The target is a SinR family protein from Phyllobacteriaceae, possibly a single domain of it: MIIYAVLPETDSPALDGRIFELFQGNCRKIGVGQWLIAANLTVQGVTELIGVDKGTYGRTVVVGVESYYGWHLKDVWDWIALKRGQP

The starting binder is a 120-residue nanobody, numbered sequentially rather than by an antibody scheme: EVQLVESGGGLVQAGGSLRLSCAASGFSIIGATAYWYRQAPGKEREWVAAISSSGITLYADSVKGRFTISRDNSKNTVYLQMNSLKPEDTAVYYCNVDKQRRPGVVDSYWGQGTQVTVSS

Predicted structure:
Amino acid sequence: MIIYAVLPETDSPALDGRIFELFQGNCRKIGVGQWLIAANLTVQGVTELIGVDKGTYGRTVVVGVESYYGWHLKDVWDWIALKRGQP
Amino acid sequence: EVQLVESGGGLVQAGGSLRLSCAASGFSIIGATAYWYRQAPGKEREWVAAISSSGITLYADSVKGRFTISRDNSKNTVYLQMNSLKPEDTAVYYCNVDKQRRPGVVDSYWGQGTQVTVSS
């Protein structure tokens, strides 16, 4: 699957709920206003299904993850590797 | 007056099929994202399927491969084709449409629901 980051300007419980509802089992909140999603969708599809493109959650960007590195919980890295390997 | 009206529910044997319709009036579904939800007795409402304004679809794991959401903008209608129905699919099915009224303002419309009962 493709990994996307959903990056709202401000934390939004409404956005959290929508992401979790649509992408349960394929999403992970890794910090305040920091979501990862795994999907076999275009970035346009992800934004439209959530409603980001309509401004529902304020200023928000969705980006495709081509590469990643950093310092975080091990299970986050394991989750990314697992989801990228899934069809 | 703004309405979403679901139809096509009923009683069906397990393994059977039903097609639900959600007809909108008083507003256009063009540019809107539509969703199907269901609620079984004593359970929380759960999301079933979504279709974006450009026709991109997503399904809950429990219905993937059996249900198909579609839209016909010319008829102002959203559909849910339900195949290989199971008793666990028994619920009231709701249509939900999110329509942007202006930038940053989204109205959420809900139908009254249609009962689907799947007997074993």

The site is largely helical. On the target, Arg18 and Glu21 sit beside a hydrophobic patch of Leu22, Phe23 and Leu49, while Gly45 and Glu48 lead toward Lys54 and a loop carrying Gly55 and Thr56. All structures and binding changes here come from a computational model, and none is measured. Each variant is built on the baseline, the best design so far.

The first variant, Ala50→Leu in CDR2, is predicted to hurt binding badly. Alanine only grazes the target's Leu49, and with leucine the model finds no reliable pose. There is probably too little room for the larger side chain.

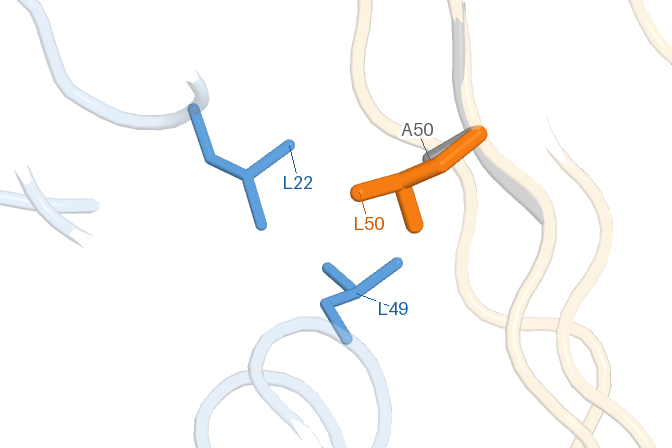
Ala50→Leu overlaid on the baseline pose near Leu22 and Leu49, with the old side chain gray, the new one orange and target residues blue. Throughout, dashed lines are the polar contacts of just the one model drawn; the description keeps to bonds found in a majority of the models.

With Tyr35→Phe in CDR1, the modelled interaction is reinforced, and this becomes the baseline. Tyrosine packs against the target's Arg18 and Leu22 and hydrogen-bonds to the Leu49 backbone. Phenylalanine gives up that bond but stays against Arg18, while the binder's Val106 gains contact with the target's Lys54. The hydroxyl seems dispensable in this setting.

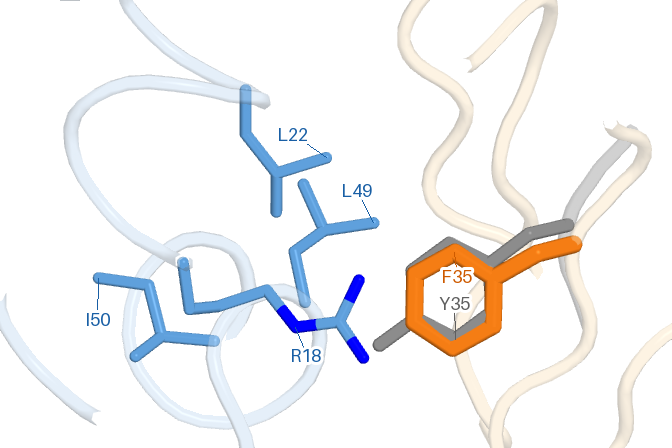
Tyr35→Phe beside the target's Arg18, Leu22, Leu49 and Ile50.

The Asp98→Glu variant in CDR3 is expected to associate more readily, and it is carried forward. Both acids form a salt bridge with the target's Arg18, although the binder's Tyr37 now loses its hydrogen bond to that arginine. Glutamate's extra reach may give the charge pair better geometry.

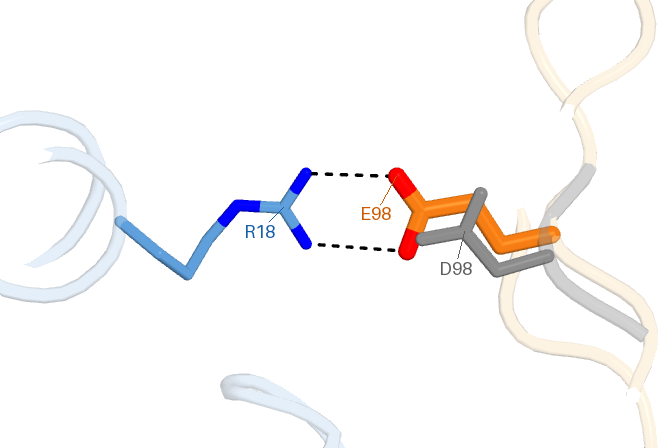
Asp98→Glu with the target's Arg18.

Thr57→Ile in CDR2 gives a nanobody predicted to bind far more weakly. Either residue barely brushes the target's Leu41, so the contacts do not explain the drop.

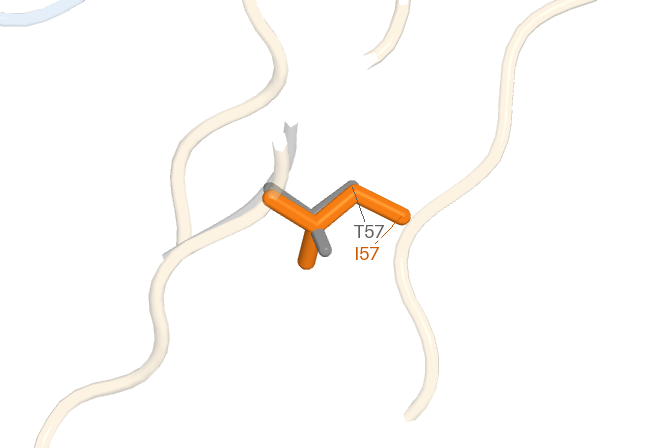
Thr57→Ile, with no target residue near enough to draw.

Pairing Thr33→Asp in CDR1 with Ala50→His sharply hurts computed binding, leaving no dependable pose. In the baseline, Thr33 hydrogen-bonds to the target's Lys54 and the Glu48 backbone. Aspartate could be repelled by Glu48, and histidine could crowd Leu49, but their effects cannot be separated.

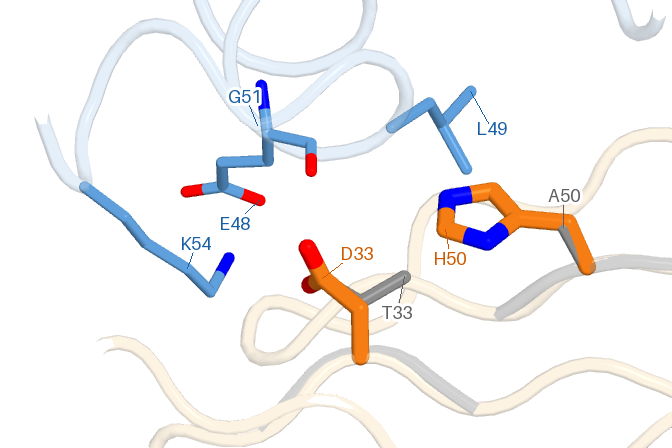
Thr33→Asp and Ala50→His overlaid on the baseline pose near the target's Glu48, Leu49, Gly51 and Lys54.

With the reversal Phe35→Tyr, the predicted interaction is severely undermined. Phenylalanine rests on the target's Arg18 and Leu22 in this baseline, whereas tyrosine yields no trustworthy pose. That is surprising, since the variant differs from the start only by Glu98. The fit of the hydroxyl apparently depends on its surroundings.

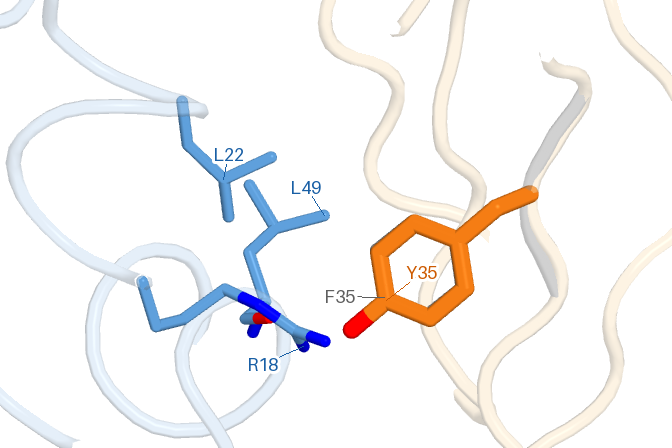
Phe35→Tyr overlaid on the baseline pose beside the target's Arg18, Leu22 and Leu49.

The Pro103→Thr variant in CDR3 is expected to associate much less readily. Proline only skims the target's Lys54, and threonine makes no lasting contact. However, the binder's neighbouring Gly104 loses its backbone hydrogen bond to Lys54, suggesting that the rigid proline helps hold the loop in shape.

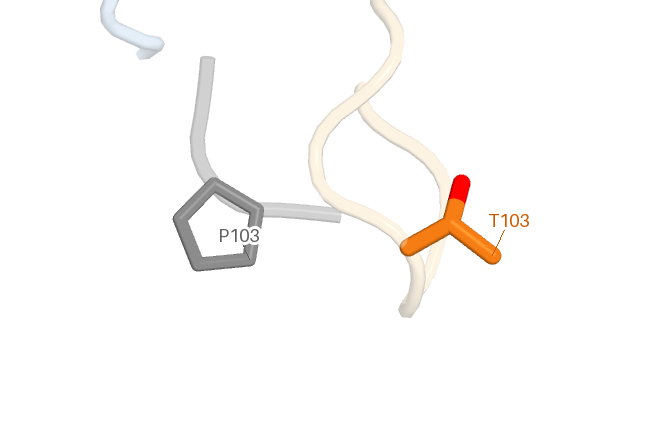
Pro103→Thr, with the old binder overlaid on the new pose and no target residue near enough to draw.

Combining Phe35→Trp with Glu98→Ser gives far weaker predicted binding, and the model cannot place the nanobody reliably. Both positions face the target's Arg18. Serine cannot form the salt bridge, and tryptophan may be too large for the space beside the target's Leu22. Either could be responsible.

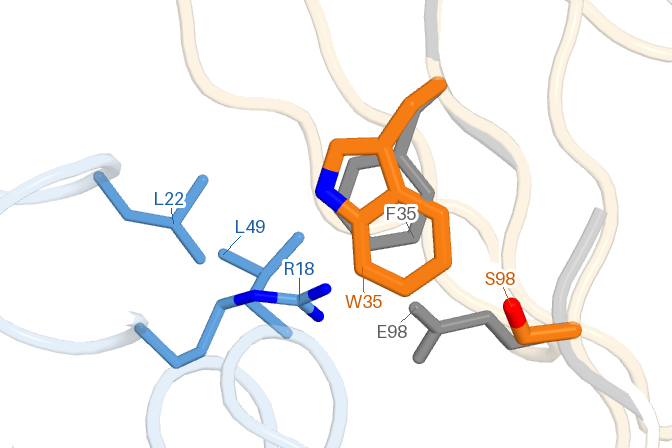
Phe35→Trp and Glu98→Ser overlaid on the baseline pose near the target's Arg18, Leu22 and Leu49.

Together, Ile56→Tyr in CDR2 and Val106→Gln in CDR3 hurt modelled binding. Where isoleucine rests on the target's Gly45, tyrosine spreads over Gln44, Gly45 and Glu48 and hydrogen-bonds to Thr42 and Gln44. Glutamine trades valine's packing on the target's Lys54 for a hydrogen bond to Thr56. The binder's Ser54 gains a backbone bond to the target's Glu48, but its Thr33 loses its bond to that residue. A longer list of contacts need not mean a better interface.

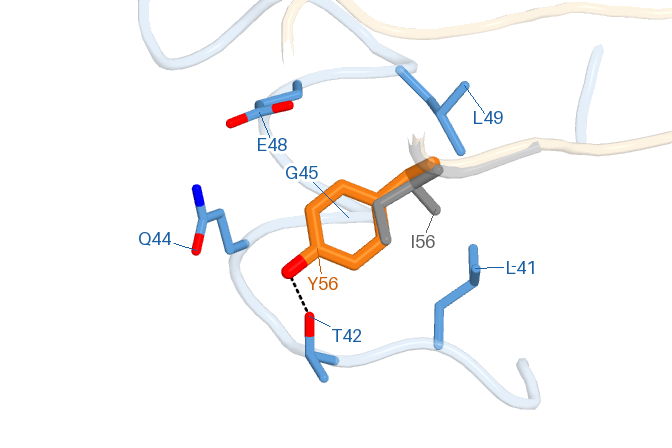
Ile56→Tyr among the target's Leu41, Thr42, Gln44, Gly45, Glu48 and Leu49.

With Thr33→Arg and Phe35→Tyr, the predicted interaction is reinforced, and the pair enters the baseline. Arginine gives up threonine's bonds to the target's Glu48 and Lys54, instead lying along Ile50 and Gly51 and hydrogen-bonding to Thr56, despite the like charge of Arg18 nearby. Tyr35 regains its bond to the target's Leu49 backbone, and the binder's Ile56 now packs on Leu49 too. In CDR3, Gln100, Gly104 and Val106 give up contacts with the target's Lys54, while Gln100 engages Thr56.

Tyrosine alone fared badly on the same baseline, so Arg33 is what makes the difference here, perhaps by anchoring a pose that suits the hydroxyl.

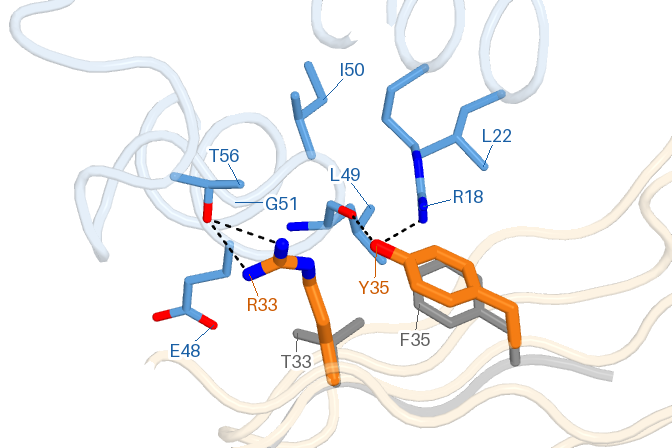
Thr33→Arg and Phe35→Tyr with the target's Arg18, Leu22, Glu48, Leu49, Ile50, Gly51 and Thr56.

The variant with Arg33→Pro and Glu98→Asp is expected to associate far less readily. Proline keeps only the packing on the target's Gly51, and both position 33 and the binder's Gln100 lose their hydrogen bonds to Thr56. Aspartate still pairs with the target's Arg18. Losing arginine's reach is a plausible cause, though the shorter acid may contribute.

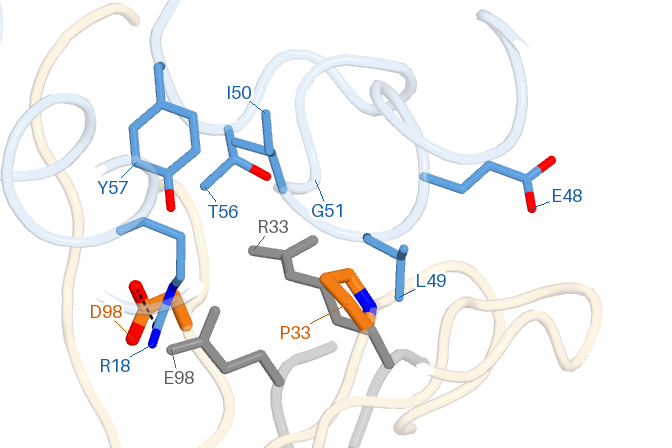
Arg33→Pro and Glu98→Asp near the target's Arg18, Glu48, Leu49, Ile50, Gly51, Thr56 and Tyr57.

Ser52→Leu in CDR2 is predicted to bind more weakly. Serine packs on the target's Glu48 and Leu49 and hydrogen-bonds to Glu48. Leucine adds packing on Gly45 but cannot make that bond, and the pose shifts. The binder's Arg33 leaves the target's Ile50, Gly51 and Thr56 for Glu48 and a salt bridge with Asp53, an exchange that does not seem to compensate.

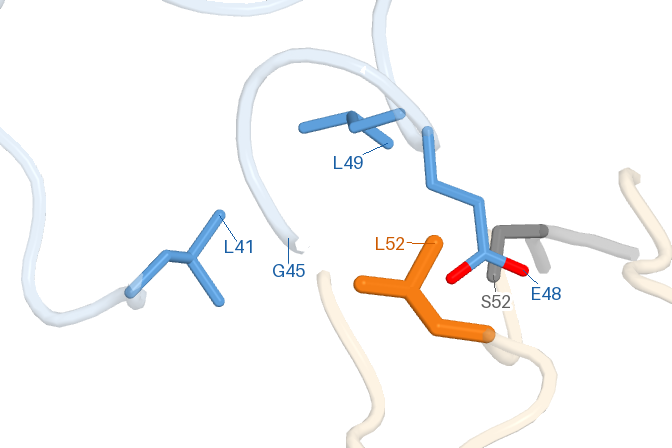
Ser52→Leu beside the target's Leu41, Gly45, Glu48 and Leu49.

Ser54→Asn, also in CDR2, greatly hurts computed binding. Serine hydrogen-bonds to the target's Glu48, while the asparagine variant has no convincing pose. An amide can donate hydrogen bonds too, so the trouble may be its size or geometry.

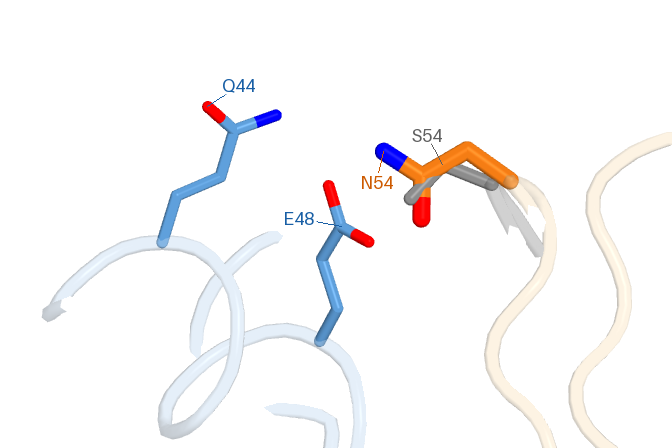
Ser54→Asn overlaid on the baseline pose near the target's Gln44 and Glu48.

With Ile56→Tyr on its own, the modelled interaction is badly undermined. Isoleucine fits against the target's Gly45 and Leu49, and this time tyrosine gives no reliable pose. Both variants carrying this ring fall behind, suggesting that a compact hydrophobic side chain suits the spot better.

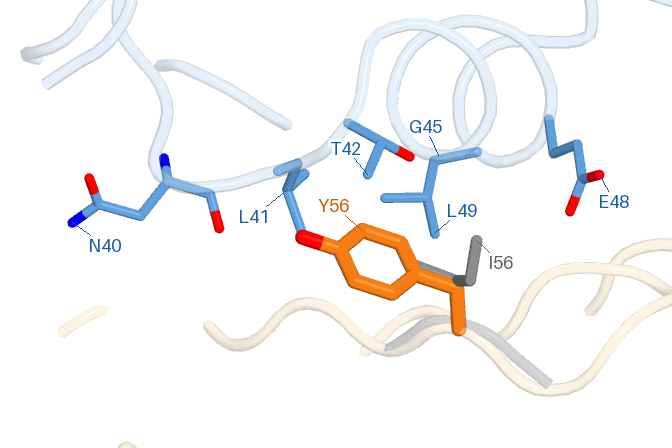
Ile56→Tyr overlaid on the baseline pose near the target's Asn40, Leu41, Thr42, Gly45, Glu48 and Leu49.

The variant with Gly31→Asp in CDR1 and Gln100→Glu is expected to associate much less readily. Both acids lie near the target's Lys54, yet neither forms a salt bridge. Position 31 remains marginal, and glutamate keeps glutamine's packing on Lys54 but loses its hold on the target's Thr56. The binder's Gly104 also loses a backbone bond to the target's Gly55, and Ile56 comes off Leu49. A nearby opposite charge is no guarantee of a useful pair.

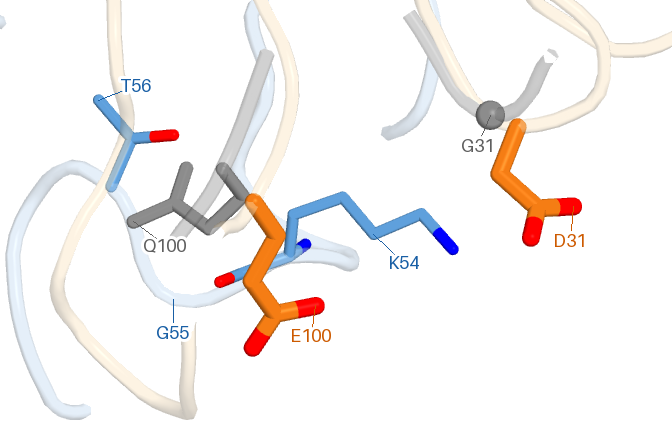
Gly31→Asp and Gln100→Glu with the target's Lys54, Gly55 and Thr56.

Ser54→Asn combined with Ile56→Pro gives far weaker predicted binding and no credible pose. The changes replace the residues that bond to the target's Glu48 and cover Gly45 and Leu49. Proline might distort CDR2, but asparagine alone already had this effect, so proline's share is unknown.

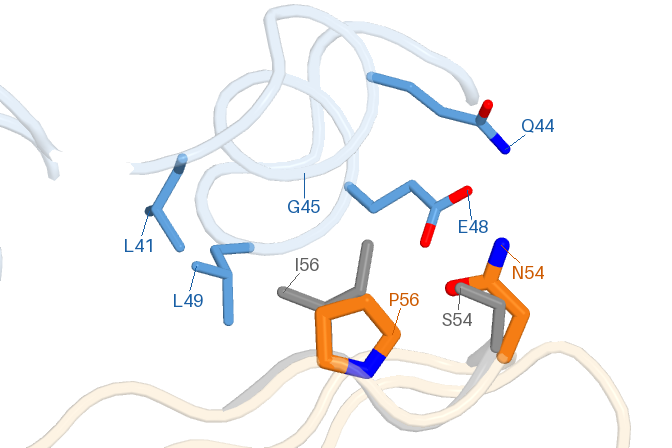
Ser54→Asn and Ile56→Pro overlaid on the baseline pose near the target's Leu41, Gln44, Gly45, Glu48 and Leu49.

Ser52→Thr hurts modelled binding severely. Threonine keeps serine's hydrogen bond to the target's Glu48 and its packing on Glu48 and Leu49, so the differences lie elsewhere. The binder's Arg33 loses packing on the target's Ile50, Gln100 shifts from packing on Thr56 to bonding with the Lys54 backbone, and Gly104 lets go of Gly55. The added methyl may nudge the whole nanobody out of register.

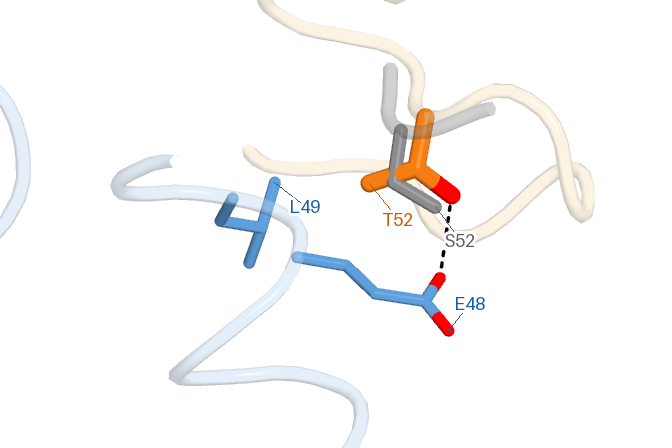
Ser52→Thr beside the target's Glu48 and Leu49.

With Tyr35→Trp and Gly104→Asp, the predicted interaction is heavily undermined, and no reliable pose emerges. Tryptophan lacks the hydroxyl that reaches the target's Leu49 backbone and may crowd Arg18 and Leu22. Aspartate could restrict the loop shape that lets glycine bond to the target's Gly55. Neither change is tested alone.

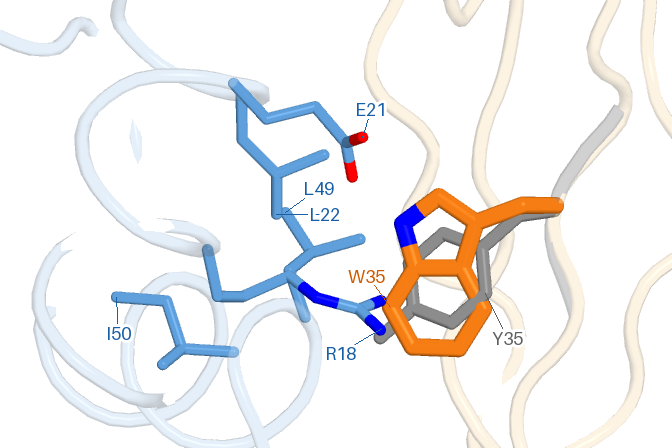
Tyr35→Trp overlaid on the baseline pose near the target's Arg18, Glu21, Leu22, Leu49 and Ile50.

The best design overall differs from the start by just Thr33→Arg and Asp98→Glu, with position 35 back at tyrosine. Its modelled interface is confident, and it is predicted to bind far better than the starting nanobody: EVQLVESGGGLVQAGGSLRLSCAASGFSIIGARAYWYRQAPGKEREWVAAISSSGITLYADSVKGRFTISRDNSKNTVYLQMNSLKPEDTAVYYCNVEKQRRPGVVDSYWGQGTQVTVSS

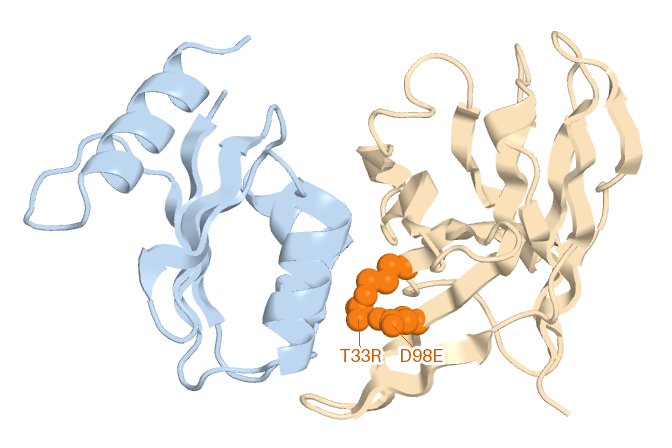
The final complex, with the target pale blue, the binder pale orange and side chains that differ from the start as orange spheres.

The predictions favor a binder that covers the target's Leu22, Phe23 and Leu49 with aromatic and aliphatic side chains, here Tyr35, Trp47, Ile56 and Leu58, and meets the surrounding polar groups precisely. The target's Arg18 takes an acid at binder position 98, preferably glutamate, and its Glu21 takes a hydrogen bond from framework Tyr37. Its Glu48 is best served by small serines at 52 and 54. Toward the target's Gly55 and Thr56, the model favors a long arginine at 33, paired with Tyr35, and a CDR3 that keeps Gln100, Pro103 and Gly104.

The main thing to avoid is extra bulk at binder positions 50, 52, 54 and 56. Tryptophan at 35 and new acids facing the target's Lys54 or Gly55 also look unpromising, though they appear only in combinations. Even marginal contacts such as Thr57 deserve caution, and position 35 shows that a change has to be judged alongside its neighbours.